The target was an envelope stress response protein of the Asp23/Gls24 family from Bacillota, or possibly one domain of it. Its site comprised a loop rich in aromatic and basic side chains, the neighbouring strands, and an arginine on a helix.

Target sequence: MAKEFIQLPSRDSLGTINLNRSVFSTIATNVIDETENVQLFEGSKPFKGGVQTRIEDNQLWLTVPVRIQYNTNVTDICASLQNQIFESISYMTDYKPESIEIEVVGFLF

Starting antibody Fv: VH: QITLKESGPTLVKPTQTLTLTCTFSGFSLNTLGMVLSWIRQPPGKALEWLALIDNDDDKSNNPSLKSRLTVTKDTSKNQVVLTMTNMDPVDTATYYCARGRIWTGSDYWGQGTLVTVSS VL: DIQMTQSPSSLSTSVGDRVTITCRASQGEDDLRAWYQQKPGKAPKLLIYEATILKSGVASRFSGSGSGTDFTFTISSLQPEDVATYFCQQVGGDRVTFGQGTKLEIK

Co-folded model of the target and the binder:
Amino acid sequence: MAKEFIQLPSRDSLGTINLNRSVFSTIATNVIDETENVQLFEGSKPFKGGVQTRIEDNQLWLTVPVRIQYNTNVTDICASLQNQIFESISYMTDYKPESIEIEVVGFLF
Amino acid sequence: QITLKESGPTLVKPTQTLTLTCTFSGFSLNTLGMVLSWIRQPPGKALEWLALIDNDDDKSNNPSLKSRLTVTKDTSKNQVVLTMTNMDPVDTATYYCARGRIWTGSDYWGQGTLVTVSS
Amino acid sequence: DIQMTQSPSSLSTSVGDRVTITCRASQGEDDLRAWYQQKPGKAPKLLIYEATILKSGVASRFSGSGSGTDFTFTISSLQPEDVATYFCQQVGGDRVTFGQGTKLEIK
């Protein structure tokens, strides 16, 4: 069943806390916007670009399409970006994503 | 390994509704950023995009045809269905389904099926 | 309406020659531009996406450039197997638009 939100573990009997998939894509987008030598691939209508998310079985999967500045260390930038996105999501939501895939779709010159 | 195949009627009368099925294998429409598109090509003419459906079940139709087009998918059967109403002889074309991720364009195409619209 | 003007509509040239095909969109949108090769009786084959990126397995003699309203496709040294019709594509303005095609032949 396709899901629009992650449900956090219950802390008490006040009800549930549900985080919409857009919460996670917004956090990831802001990390990318603050990162040098990286640009998020935004696409154009009718394509839905930007950070892609999927929620299945209360697990979040992200794919982050980016362009990387030419003549920089692509591997180091991507690894750092994965960590920053994971840490930001974990800090802000207390939820740890199942997967953060960085997809390099091109270069910046 | 990745394949797509269009199936459906090859002859349709004017005003009838065309239903085409794209059956595919070797990939999943649940892959993030995956798009399946319908494109047609009249004999000897340019390609014309018809519609697409993505991994989130979001759909887009060519604005000049959008009231005539319906796209649906059945992920369990690896199928996408195009329905086009009120067919006319000018709609005679080869109809293709194609897949691609948002950032790669349409990287795999079916062989196409010619649909002729005549009395 | 976004219109795509692809030029030339046909081209006949010699093996080894440099080939250039140009597309112009009536409105500039984004860098979601692609080039396809189509041989008679076959479906189109993607060669270049995002204007400049060569699809895996495509020969390095093919290249693309440009942005905004104008973009080009180049074959650095024409080979016999490159005889085909070539189409550009743009994504933008709530639609996917193809150029009318360029038929490439060897004289």

All structures and changes in binding described here were computed, not measured. Numbering is sequential along each chain, and binder residues are labelled heavy or light.

At the start, heavy Trp103 lay between target Phe41 and the strands, with heavy Leu32 also resting on the strands. Nonpolar side chains surrounded target Pro46 and Phe47, while target Arg21, Lys48, Arg67 and Glu103 formed salt bridges with the binder. Each variant was compared with its parent, the best design up to that point.

## Variant 1

Heavy Gly33Lys was predicted to hurt binding badly. The CDR-H1 glycine had only grazed target Gln52, and the variant could not be placed reliably on the target. A long, charged side chain may not have fitted there.

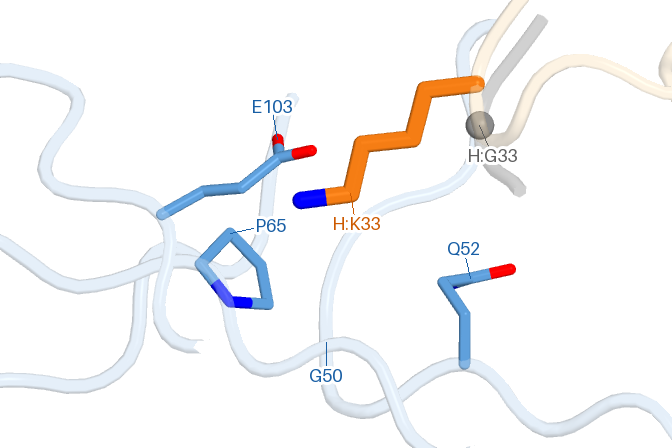
Heavy Gly33Lys near target Gln52, Pro65 and Glu103, with the old residue gray, the new one orange and target residues blue. Each close-up shows one of several predicted models, with close polar atoms joined by dashes; only those that persist from model to model count as bonds in the text.

## Variant 2

In the modelled complex, heavy Trp103Arg + light Arg95Ile was a strongly affinity-reducing change. The CDR-H3 tryptophan had covered target Phe41, Pro65 and Val105 and hydrogen-bonded to Glu103, whereas the CDR-L3 arginine was peripheral. No dependable structure emerged, leaving the lost ring a likely but unisolated cause.

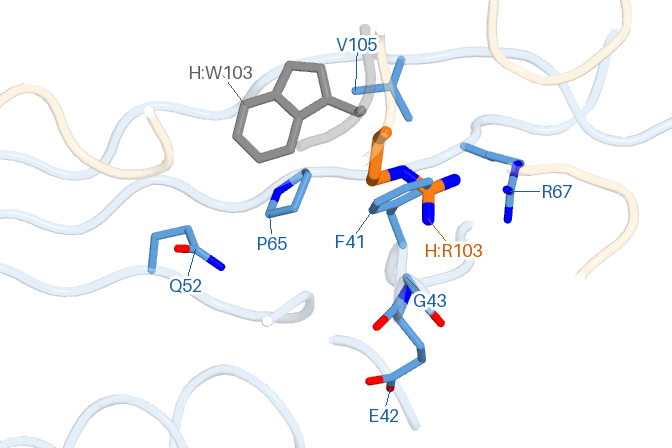
Heavy Trp103Arg, laid onto the parent's pose, near target Phe41, Pro65 and Arg67.

## Variant 3

For heavy Trp103Met, the prediction was much weaker binding, with no settled pose. This swap isolated the tryptophan. Methionine is also nonpolar, so the site probably needed the indole's broad face, its hydrogen bond, or both.

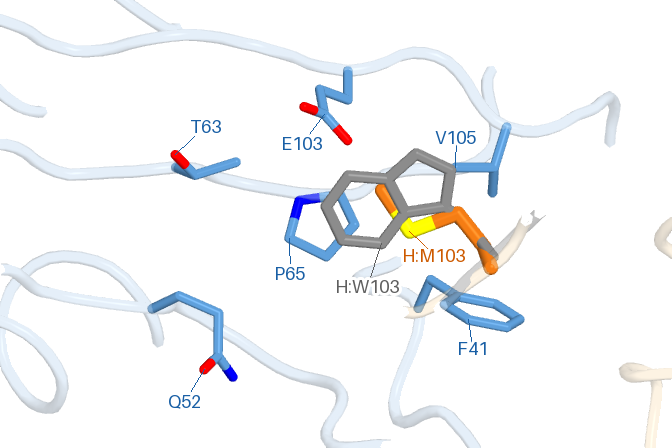
Heavy Trp103Met among target Phe41, Pro65, Glu103 and Val105.

## Variant 4

Heavy Asn30Ser + light Arg95Leu seemed, by computation, to hurt binding. The CDR-H1 asparagine had made a backbone hydrogen bond with target Arg54, and the arginine had brushed target Lys45 and Pro46. Without a trustworthy pose, neither swap could be blamed individually.

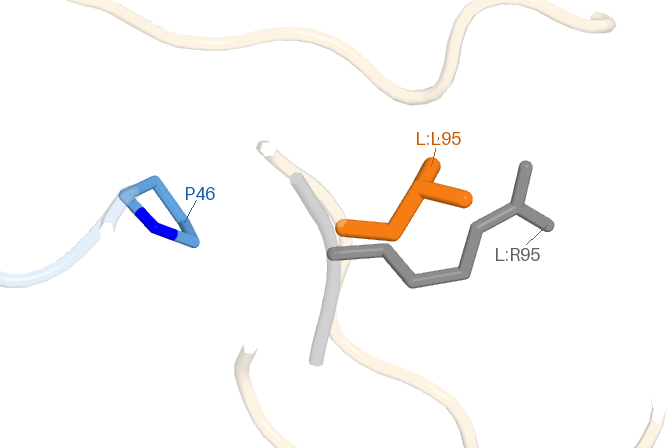
Light Arg95Leu beside target Pro46.

## Variant 5

Heavy Leu52Ile + heavy Ile102Asp + light Val96Phe sharply lowered predicted affinity. The leucine had contacted target Pro46 and Phe47, the isoleucine target Phe41 and Phe47, and the valine had just reached Pro46. A carboxylate between aromatic rings was plausibly costly, although the pose was uncertain and the swaps inseparable.

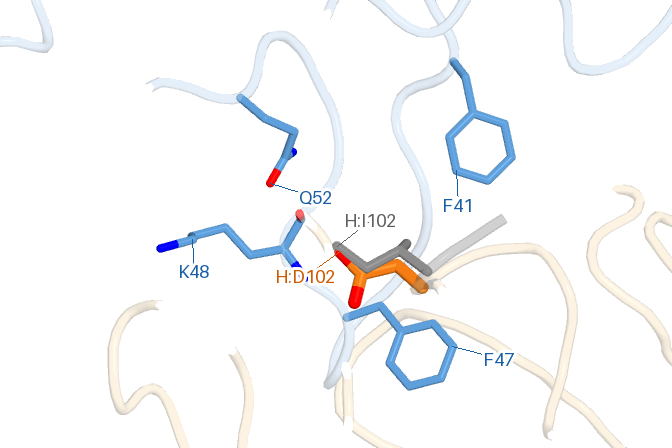
Heavy Ile102Asp, superposed on the parent's pose, near target Phe41 and Phe47.

## Variant 6

The prediction for heavy Leu32Asp + heavy Trp103Phe was a large loss of binding. One swap put charge where leucine had lain across target Gln52, Leu62 and Thr63; the other shrank the ring and removed its donor to target Glu103. Either could have mattered, and no reliable complex was obtained.

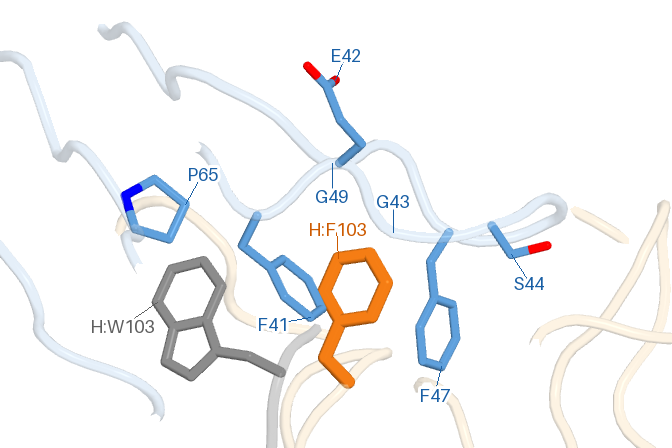
Heavy Trp103Phe, overlaid on the parent's pose, near target Phe41, Phe47 and Pro65.

## Variant 7

Heavy Leu32Ile + light Asp31Tyr + light Gly93Asp appeared binding-neutral in the model. Isoleucine kept part of the strand packing, tyrosine gave up a salt bridge to target Arg67, and the new aspartate hardly met target Lys45. Light Asp30 gained a backbone hydrogen bond to target Ser44, perhaps offsetting the losses. The parent was kept.

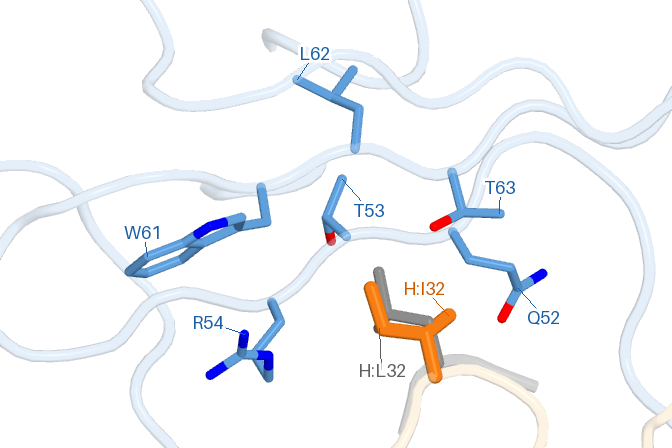
Heavy Leu32Ile against target Gln52, Arg54 and Thr63.

## Variant 8

Heavy Gly105Leu + light Arg95Leu was computed to enhance affinity, and both swaps were carried forward. Where the CDR-H3 glycine had made no lasting contact, leucine pressed against target Phe47, as heavy Val35 now did too. Light Leu95 stayed marginal. Fuller burial of the phenyl ring was the likeliest explanation, though neither swap was tested alone.

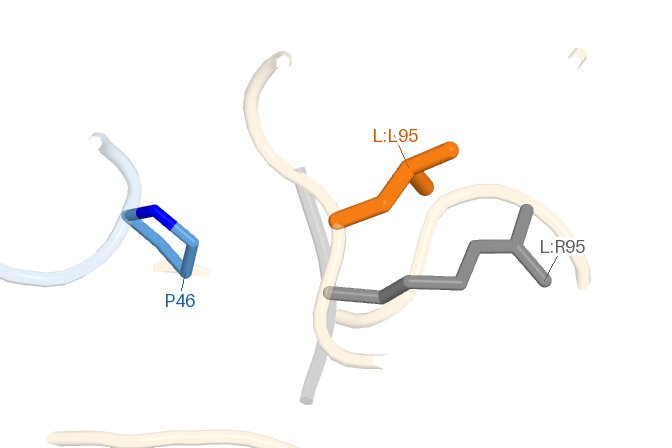
Light Arg95Leu next to target Pro46.

## Variant 9

For heavy Leu52Trp + light Glu50Met, predicted binding fell steeply, and no pose was convincing. Tryptophan may have crowded target Pro46 and Phe47, where leucine had fitted, while methionine in CDR-L2 could not preserve the salt bridge to target Arg67.

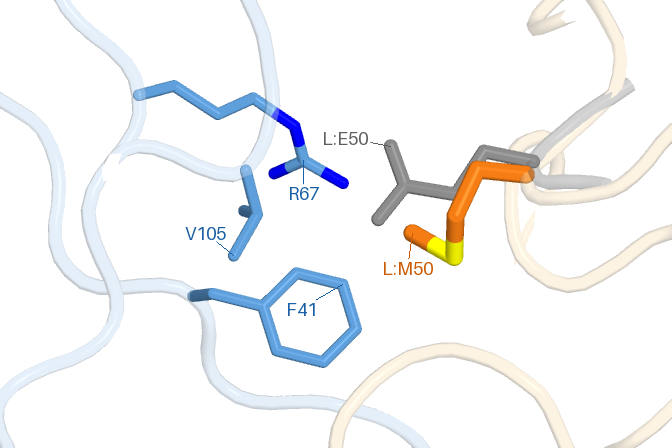
Light Glu50Met, laid onto the parent's pose, near target Phe41, Arg67 and Val105.

## Variant 10

Heavy Leu32Phe was expected to hurt binding. The ring reached target Pro65 but abandoned Thr53, Arg54, Trp61 and Leu62. Heavy Trp103 lost its own contact with target Pro65, and heavy Asp56 its bridge to target Arg21, suggesting that the added bulk disturbed neighbouring interactions.

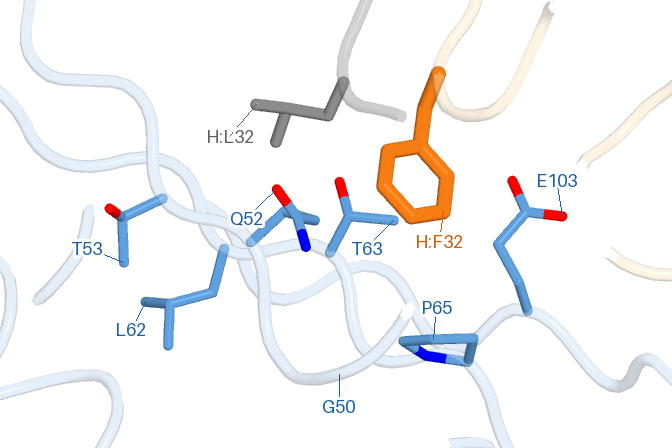
Heavy Leu32Phe near target Gln52, Thr63 and Pro65.

## Variant 11

In the modelled complex, heavy Asp56Thr + light Glu50Asp was roughly affinity-neutral and was not retained. The shorter light-chain acid still paired with target Arg67, but threonine forfeited bridges to target Arg21 and Lys48, and two others lapsed elsewhere. The contacts did not explain why this cost so little.

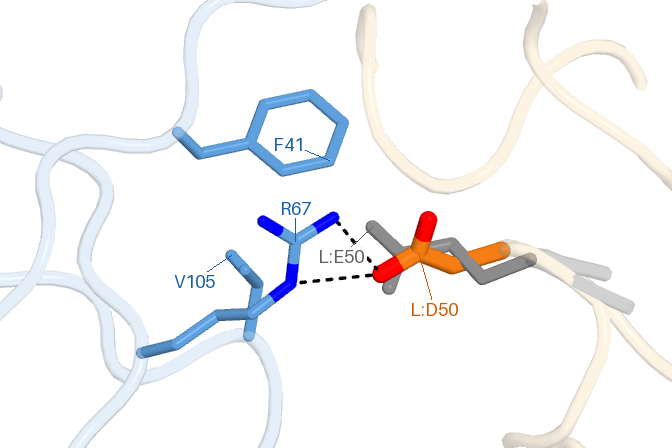
Light Glu50Asp beside target Phe41 and Arg67.

## Variant 12

For light Leu95Arg + light Val96Ile, the prediction was reduced binding. The restored arginine remained peripheral, and isoleucine added target Phe47 to its contact with Pro46. However, light Asp94 lost its main-chain hydrogen bond with target Lys45, which may have outweighed the extra packing.

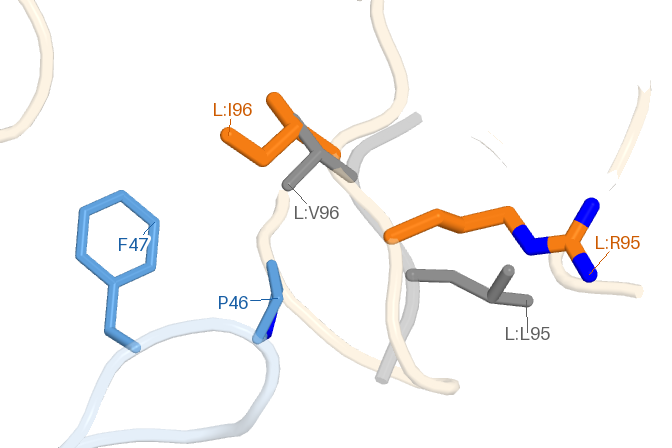
Light Leu95Arg + light Val96Ile near target Pro46 and Phe47.

## Variant 13

Light Asp30Asn + light Gly93Trp seemed, in the model, to hurt binding severely. The original residues had only skimmed target Ser44 and Lys45, respectively, and the variant's placement was unresolved. Lost contacts offered little explanation; tryptophan may simply have been too large.

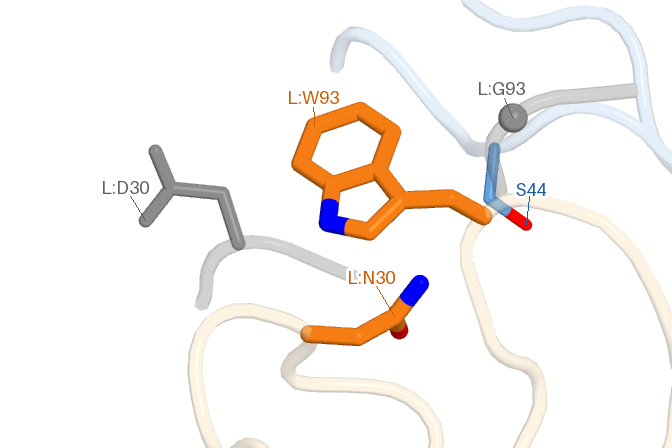
Light Asp30Asn + light Gly93Trp near target Ser44.

## Variant 14

Heavy Asp54Tyr + heavy Leu105Tyr + light Leu95Ser lowered computed affinity. It replaced an acid paired with target Lys48, the leucine covering target Phe47, and a peripheral leucine. Either of the first two losses could have contributed, but no secure pose distinguished them.

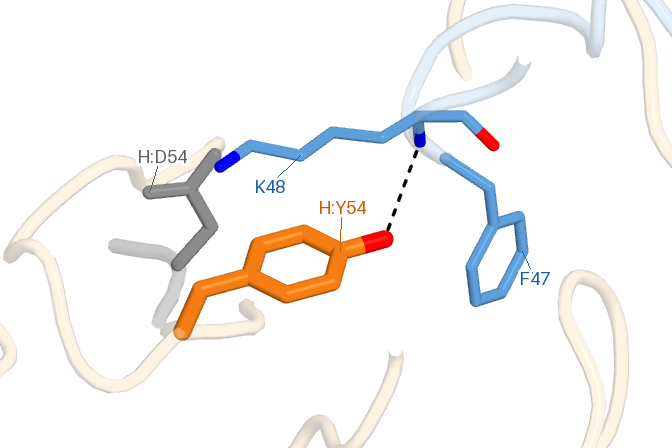
Heavy Asp54Tyr beside target Phe47 and Lys48.

## Variant 15

For heavy Asn55Tyr, the prediction was much stronger binding, and this variant became the parent. The CDR-H2 asparagine had scarcely reached target Gln52. Tyrosine lay against that residue and hydrogen-bonded both to it and to the backbone of target Thr53. Its ring apparently spanned a gap and delivered a hydroxyl to the strand.

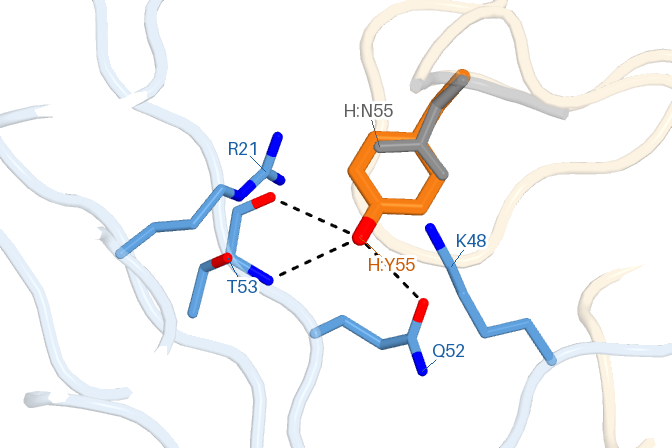
Heavy Asn55Tyr near target Gln52 and Thr53.

## Variant 16

Heavy Leu32Pro + heavy Gly33Thr + light Gly93Gln was predicted to help binding, and all three swaps were kept. Proline retained only target Gln52 from leucine's broad footprint, threonine joined it there, and glutamine stayed peripheral. Heavy Ile102 traded target Phe47 for Phe41, light Asp30 gained a backbone hydrogen bond to target Ser44, and heavy Asn30 lost one to target Arg54. These exchanges did not clearly explain the gain; a stiffer CDR-H1 was one possibility.

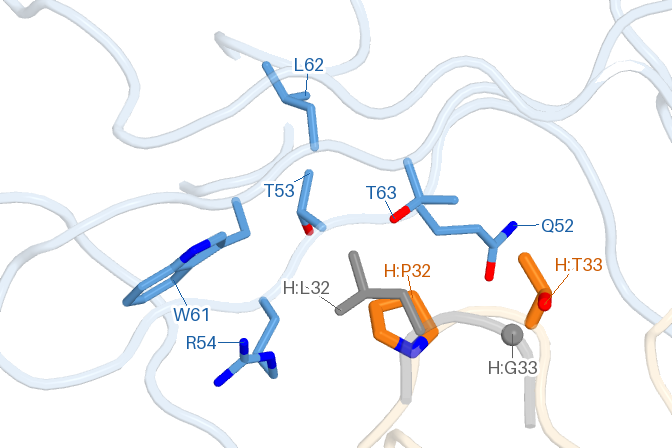
Heavy Leu32Pro + heavy Gly33Thr near target Gln52, Arg54 and Thr63.

## Variant 17

Heavy Pro32Asp + heavy Thr33Asn + light Glu29Lys was modelled as strongly affinity-reducing. Asparagine added a hydrogen bond to target Gln52, but neither aspartate nor lysine held any steady contact. Heavy Tyr55 lost its bond to target Thr53, and light Asp30 its bond to target Ser44, suggesting a wider loosening of the fit.

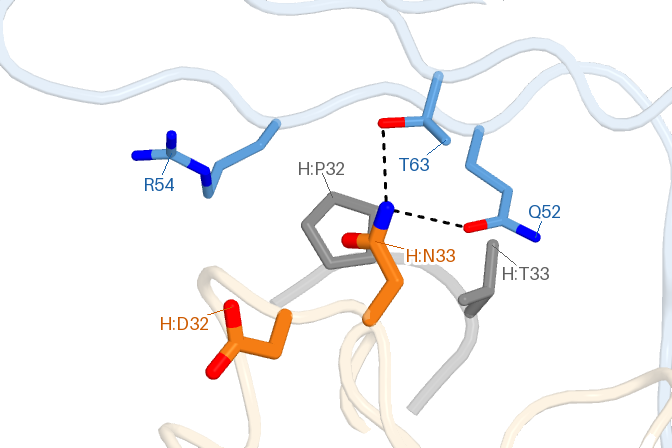
Heavy Pro32Asp + heavy Thr33Asn near target Gln52, Arg54 and Thr63.

## The resulting design

Variant 16 was the best overall, with a confidently modelled interface and predicted binding far better than at the start. It carried heavy Leu32Pro + Gly33Thr + Asn55Tyr + Gly105Leu and light Gly93Gln + Arg95Leu.

Final sequence: VH: QITLKESGPTLVKPTQTLTLTCTFSGFSLNTPTMVLSWIRQPPGKALEWLALIDYDDDKSNNPSLKSRLTVTKDTSKNQVVLTMTNMDPVDTATYYCARGRIWTLSDYWGQGTLVTVSS VL: DIQMTQSPSSLSTSVGDRVTITCRASQGEDDLRAWYQQKPGKAPKLLIYEATILKSGVASRFSGSGSGTDFTFTISSLQPEDVATYFCQQVGQDLVTFGQGTKLEIK

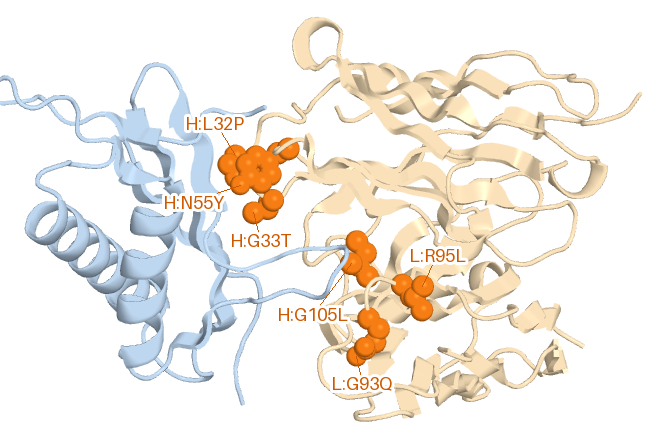
The final complex, with the target pale blue, the binder pale orange and side chains that differ from the start as orange spheres.

The predictions most clearly favored two aromatic residues, each supported by a single swap: heavy Trp103 over target Phe41, Pro65 and Val105, and heavy Tyr55 against target Gln52 and the Thr53 backbone. Around target Pro46 and Phe47, the favored design offered aliphatic side chains, including heavy Val35, Leu52 and Leu105 and light Val96. Compact heavy Pro32 and Thr33 suited target Gln52, although that evidence came from combined swaps.

Charge pairing remained at target Arg21, Lys48, Arg67 and Glu103. Either acid at light 50 served target Arg67, while some other bridges appeared dispensable.

The predictions disfavored replacing heavy Trp103, or placing phenylalanine at heavy 32 or lysine at heavy 33. Less directly, they argued against aspartate at heavy 32 or 102 and tryptophan at heavy 52 or light 93. Overall, they favored filling gaps beside target Phe47 and Gln52 without crowding the residues already seated there.